# Design review: an antibody Fv against a Pseudomonas peptidase

The target is a peptidase from Pseudomonas: MALNKSTQELKKHLKGTATNLETTADEILKLASQMKEVDVTAVLQMVNRLYSDADQLKAYADEVRAKRIVRAKLP

The starting Fv, numbered sequentially along each chain: VH: QVELVQSGAEVKKPGESLKISCKGSGYTSRLNFIGWVRQAPGKGLEWMGEIDFILSRTEYSPSFQGQVTISADKSISTAYLQWSSLKASDTAMYYCARLDVQLAAFVYWGQGTLVTVSS VL: DIALTQPASVSGSPGQSITISCTGTSSDIGLVKYLSWYQQHPGKAPKLMIYEGTKRPSGVSNRFSGSKSGNTASLTISGLQAEDEADYYCSSMLSLWRRSVFGGGTKLTVL

All structures and effects on binding here are a prediction model's estimates, and none has been measured.

## Heavy-chain CDR3 and the helix around target Gln45

The first candidate carries heavy-chain Q102E, replacing a glutamine that only grazes target Thr41, Gln45 and Asn48. The variant is predicted to gain affinity and becomes the current lead. Its glutamate hydrogen-bonds to target Asn48, and the backbones of heavy-chain Val101 and Glu102 bond to target Gln45, which probably anchors the loop. Light-chain Tyr34 also shifts from target Val40 to Thr41.

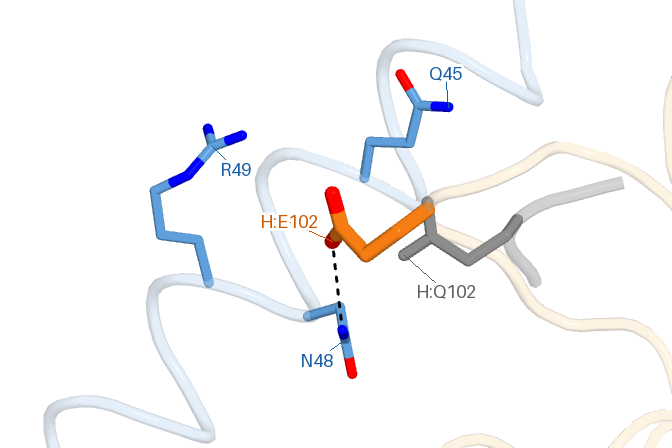
Heavy-chain Q102E, with the old side chain gray, the new one orange, and target Gln45, Asn48 and Arg49 blue. These views use one predicted model apiece and draw its polar contacts as dashes; some don't hold up in repeat predictions, and the text doesn't count them.

## Light-chain CDR3 and heavy-chain CDR1

Light-chain S95L replaces a serine resting on target Val40. Relative to the current lead, the predicted association is about the same, so serine stays. The leucine lies against target Asp39 and makes a backbone hydrogen bond to Val40, apparently an even trade.

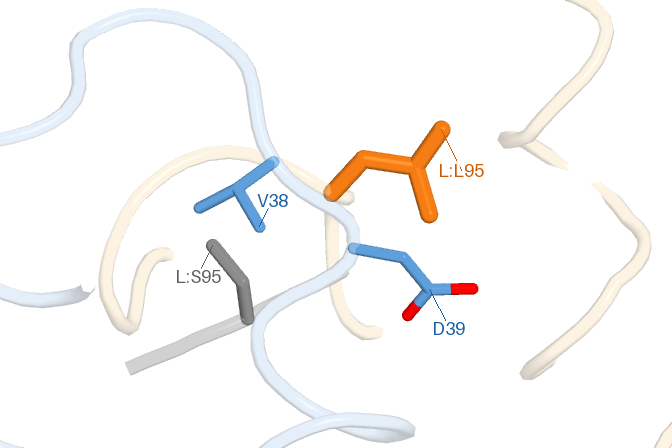
Light-chain S95L near target Val38 and Asp39, with the old binder laid onto the new pose.

Heavy-chain F33A removes a ring that sits on target Leu44, while light-chain L94V shortens a residue at the edge of target Thr41. The computed call is worse, and neither is kept. The model cannot place this variant reliably. Lost hydrophobic cover is a plausible cause, but the replacements cannot be judged separately.

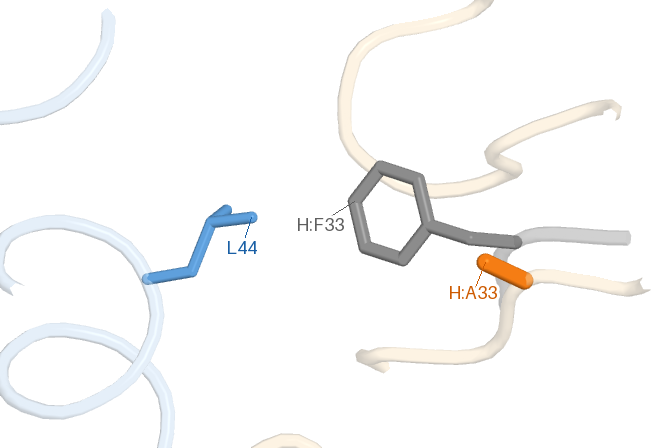
Heavy-chain F33A beside target Leu44.

Light-chain M93N puts a polar amide in place of a methionine that brushes target Thr41. Modelled engagement remains about steady, and the lead is unchanged. Asparagine makes the same marginal contact, suggesting that little depends on it.

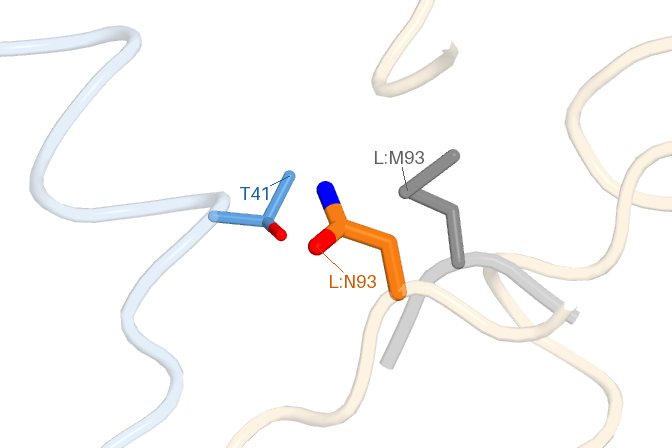
Light-chain M93N beside target Thr41.

Heavy-chain L31A trims a leucine lying against target Asn48 and Tyr51. It leaves the Fv a weaker binder in prediction and is dropped. No dependable pose emerges, but a methyl group is probably too small to cover this stretch of helix.

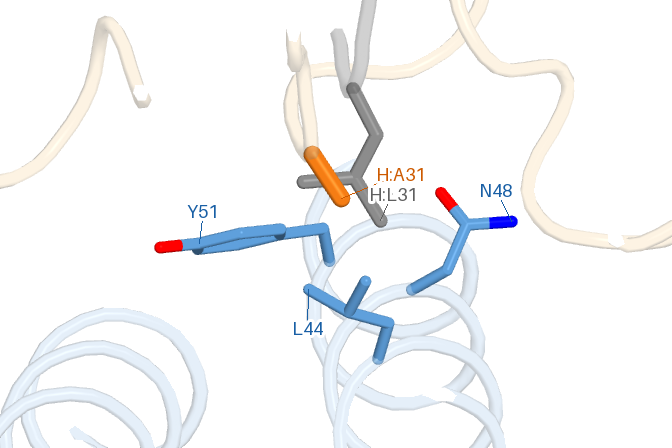
Heavy-chain L31A with target Leu44, Asn48 and Tyr51.

## Around target Leu29, Val38 and Leu44

Heavy-chain D52F replaces a CDR2 aspartate with no stable target contact, and light-chain L96G removes a side chain that touches target Leu44. This candidate is expected to gain a great deal of affinity, and both replacements enter the lead.

The new ring meets target Leu29 and Leu44, while the glycine forms a backbone-to-backbone hydrogen bond with target Val38. Heavy-chain Ile54 also reaches target Tyr51, and heavy-chain Arg57 bonds to the backbone of target Ser33. Phenylalanine likely suits the leucine patch better than a charge does, and glycine may let the loops approach closely, though neither can take sole credit.

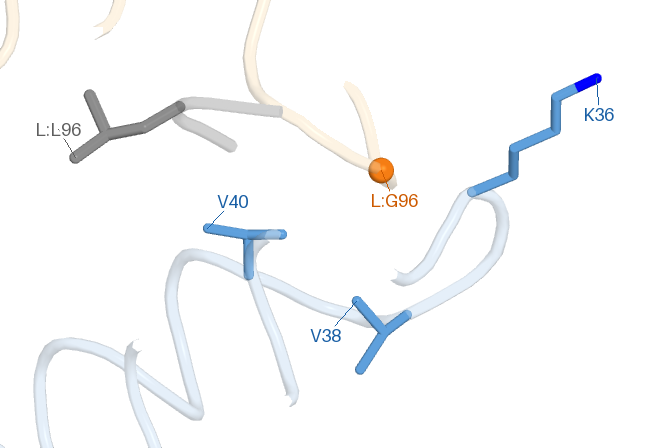
Light-chain L96G near target Lys36, Val38 and Val40, with the old binder laid onto the new pose.

Heavy-chain F52W enlarges the ring that spans target Leu29 and Leu44. Relative to the current lead, it weakens the modelled association, so phenylalanine stays. Tryptophan keeps target Leu44 but exchanges Leu29 for Val40. Heavy-chain Arg57 and light-chain Trp97 lose their hydrogen bonds to the target backbone at Ser33 and Ala32, respectively, suggesting that the bulk displaces its neighbours.

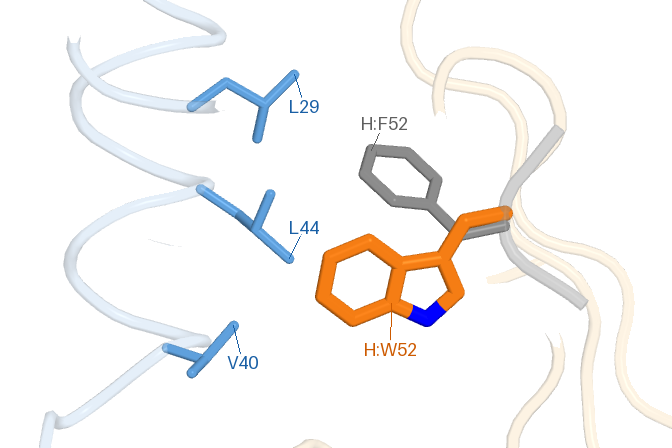
Heavy-chain F52W with target Leu29, Val40 and Leu44.

Light-chain R98P replaces a CDR3 arginine that leans on target Val40. The predicted call is better, and proline is carried forward. Light-chain Pro98 and Trp97 now both contact target Leu44, although heavy-chain Phe52 leaves it and the tryptophan loses its bond to target Ala32. A compact, nonpolar ring probably suits this hydrophobic surface and may stiffen the loop.

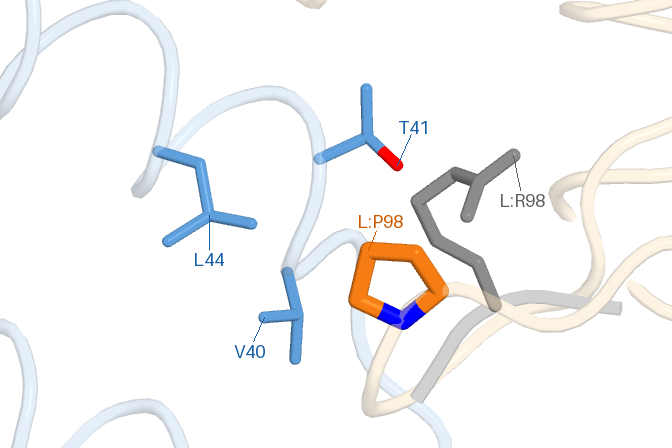
Light-chain R98P with target Val40, Thr41 and Leu44.

Heavy-chain F52Y adds a hydroxyl to the ring on target Leu29, while light-chain G96W replaces the glycine bonded to target Val38. Computed engagement fades sharply, and the pair is set aside. Tyrosine still touches target Leu29, but the new tryptophan rests on target Lys36 without the backbone bond. Light-chain Trp97 loses target Ala32 and Leu44, and heavy-chain Leu31 also loses that leucine. Crowding at the target loop is a likely cause, though the hydroxyl may contribute.

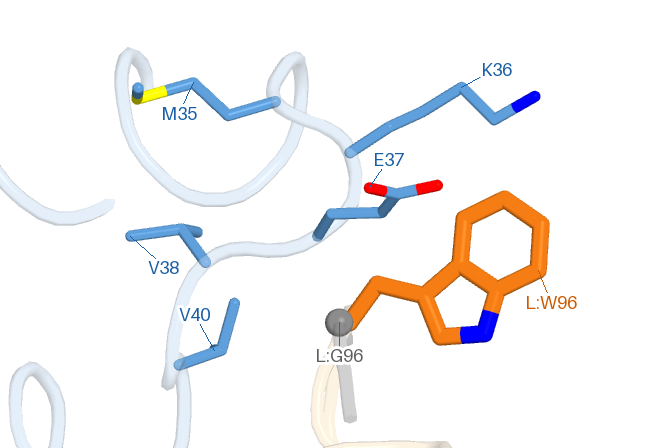
Light-chain G96W with target Met35, Lys36, Glu37, Val38 and Val40.

## The target helices and their connecting loop

Heavy-chain L31N alters the leucine covering target Leu44, Val47, Asn48 and Tyr51, and light-chain W97L shrinks the ring covering target Ala32, Ser33, Val40 and Leu44. Together they leave a much weaker predicted binder, and neither is kept. The pose is too uncertain to read, but reducing both hydrophobic patches at once is presumably costly.

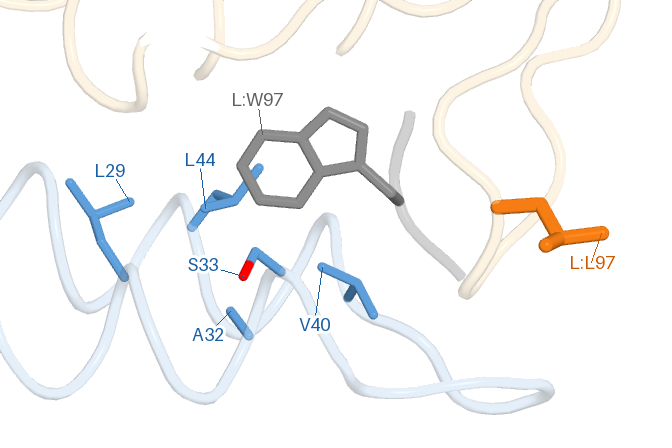
Light-chain W97L near target Leu29, Ala32, Ser33, Val40 and Leu44, with the variant laid onto the earlier design's pose.

The next candidate combines heavy-chain R30K and L55M. The arginine forms salt bridges with target Glu22 and Asp55, touches Tyr51 and sits near the like charge of Lys58; the leucine skims target Leu29 and Ser33. The variant is expected to roughly match the affinity of the current lead, which stands. Lysine reproduces the arginine's contacts, suggesting that either positive side chain serves. Methionine settles on target Ser33 without evident benefit.

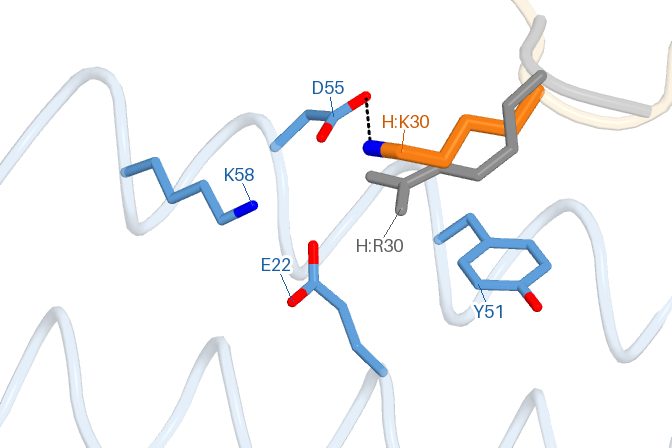
Heavy-chain R30K with target Glu22, Tyr51, Asp55 and Lys58.

Heavy-chain V101S replaces a valine against target Leu44 and Gln45, and light-chain W97Y replaces the tryptophan over target Ala32, Ser33, Val40 and Leu44. Relative to the current lead, the computed association is far weaker, and both are dropped. Serine retains target Leu44 and the backbone bond to Gln45, but tyrosine reaches only target Val40. Heavy-chain Glu102 loses its bond to target Asn48, and light-chain Pro98 leaves target Leu44. Thinner packing at either replaced position could be responsible.

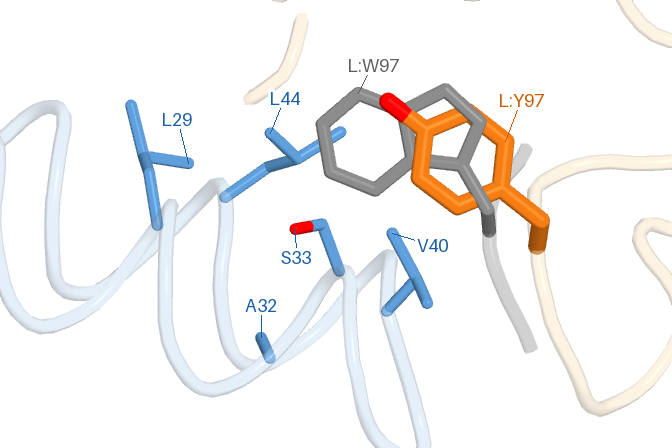
Light-chain W97Y with target Leu29, Ala32, Ser33, Val40 and Leu44.

Heavy-chain R57K changes the arginine bonded to the backbone of target Ser33, while light-chain G96L restores leucine where glycine bonds to target Val38. The modelled call is worse, so the lead stands. Lysine scarcely reaches target Ser33, leucine lies on target Glu37, and light-chain Trp97 loses target Leu44. Both original hydrogen bonds disappear, and a new backbone bond from light-chain Ser95 to target Val40 apparently cannot compensate.

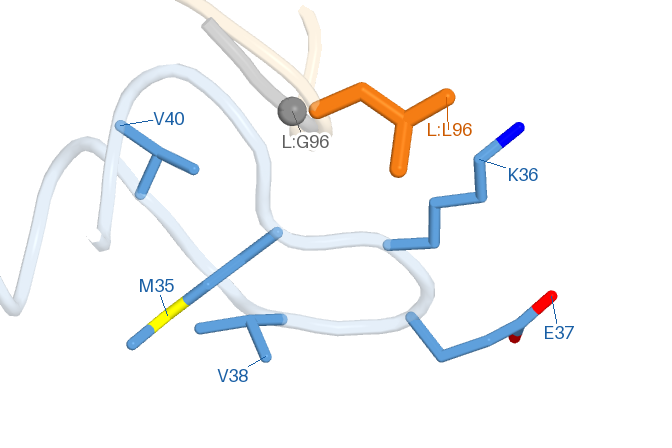
Light-chain G96L with target Met35, Lys36, Glu37, Val38 and Val40.

Heavy-chain I54L reshapes a side chain on target Leu29, and light-chain S95G removes one that now touches target Glu37. Predicted engagement holds about steady, and neither is adopted. Leucine keeps the hydrophobic contact, while glycine only grazes target Val38. Both positions appear tolerant.

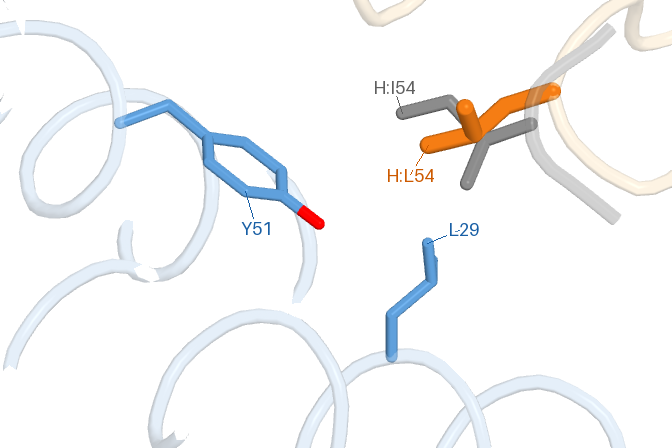
Heavy-chain I54L with target Leu29 and Tyr51.

## Heavy-chain CDR1 and the helix around target Asn48

Heavy-chain L31Y replaces the leucine on target Leu44, Val47, Asn48 and Tyr51, while light-chain K33H replaces a CDR1 lysine salt-bridged to target Asp39. The pair leaves the Fv a far weaker binder in the model and is not kept. Tyrosine misses target Leu44, histidine finds no lasting contact, and heavy-chain Ser29 loses its hydrogen bond to target Asn48. Both poorer fit and the lost charge pair may matter.

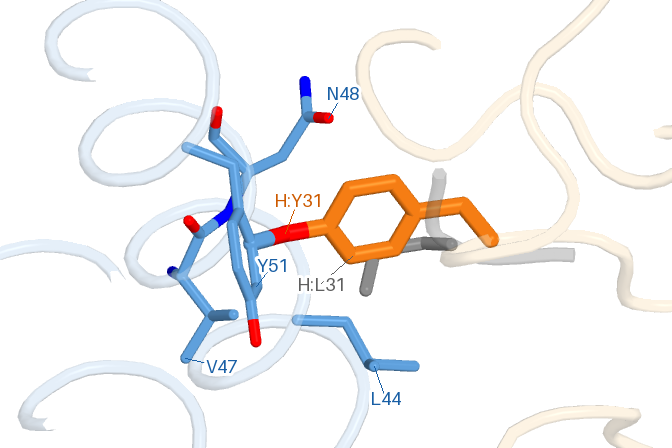
Heavy-chain L31Y with target Leu44, Val47, Asn48 and Tyr51.

Heavy-chain L31W changes that same leucine on its own. The variant is predicted to lose much of its affinity, so leucine stays. Tryptophan touches the same target residues, yet heavy-chain Ser29 again loses its bond to target Asn48. The large ring may push the loop out of position, although the contacts alone hardly explain so large a drop.

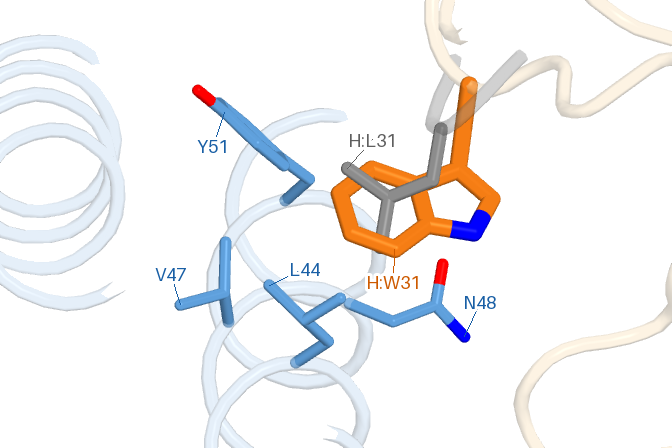
Heavy-chain L31W with target Leu44, Val47, Asn48 and Tyr51.

## The whole interface

The best candidate overall carries heavy-chain Q102E and D52F with light-chain L96G and R98P. It is predicted to bind far better than the start, with moderate confidence in the modelled interface.

Its sequence: VH: QVELVQSGAEVKKPGESLKISCKGSGYTSRLNFIGWVRQAPGKGLEWMGEIFFILSRTEYSPSFQGQVTISADKSISTAYLQWSSLKASDTAMYYCARLDVELAAFVYWGQGTLVTVSS VL: DIALTQPASVSGSPGQSITISCTGTSSDIGLVKYLSWYQQHPGKAPKLMIYEGTKRPSGVSNRFSGSKSGNTASLTISGLQAEDEADYYCSSMLSGWPRSVFGGGTKLTVL

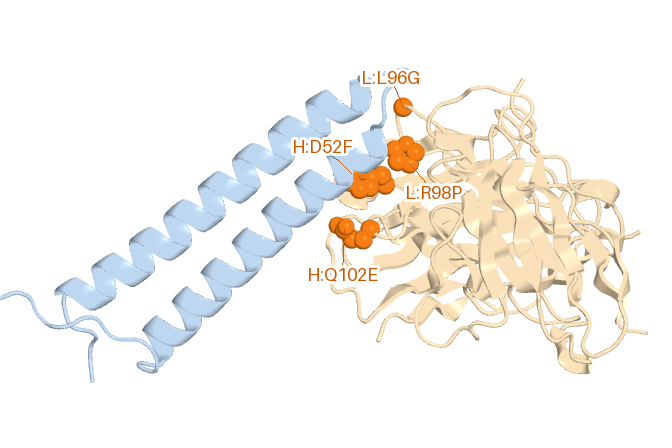
The final complex, with the target pale blue, the binder pale orange and side chains that differ from the start as orange spheres.

The predictions favor closely fitted hydrophobic cover over target Leu29, Val40, Leu44 and Tyr51. Single replacements give the clearest evidence: leucine over alanine or tryptophan at heavy-chain 31, phenylalanine over tryptophan at heavy-chain 52, and proline over arginine at light-chain 98. Paired replacements suggest, less directly, keeping heavy-chain Phe33 and Val101 and the broad ring of light-chain Trp97.

Around this core, they favor heavy-chain Glu102 facing target Gln45 and Asn48. They also appear to favor light-chain Gly96 against the backbone of target Val38, heavy-chain Arg57 at target Ser33, and light-chain Lys33 at target Asp39. Either arginine or lysine at heavy-chain 30 can pair with target Glu22 and Asp55.

Heavy-chain 54 and 55 and light-chain 93 and 95 tolerate the replacements tried. The changes to avoid, on these predictions, are shrinking the core side chains, adding oversized rings at heavy-chain 31 or 52, and probably putting bulk at light-chain 96.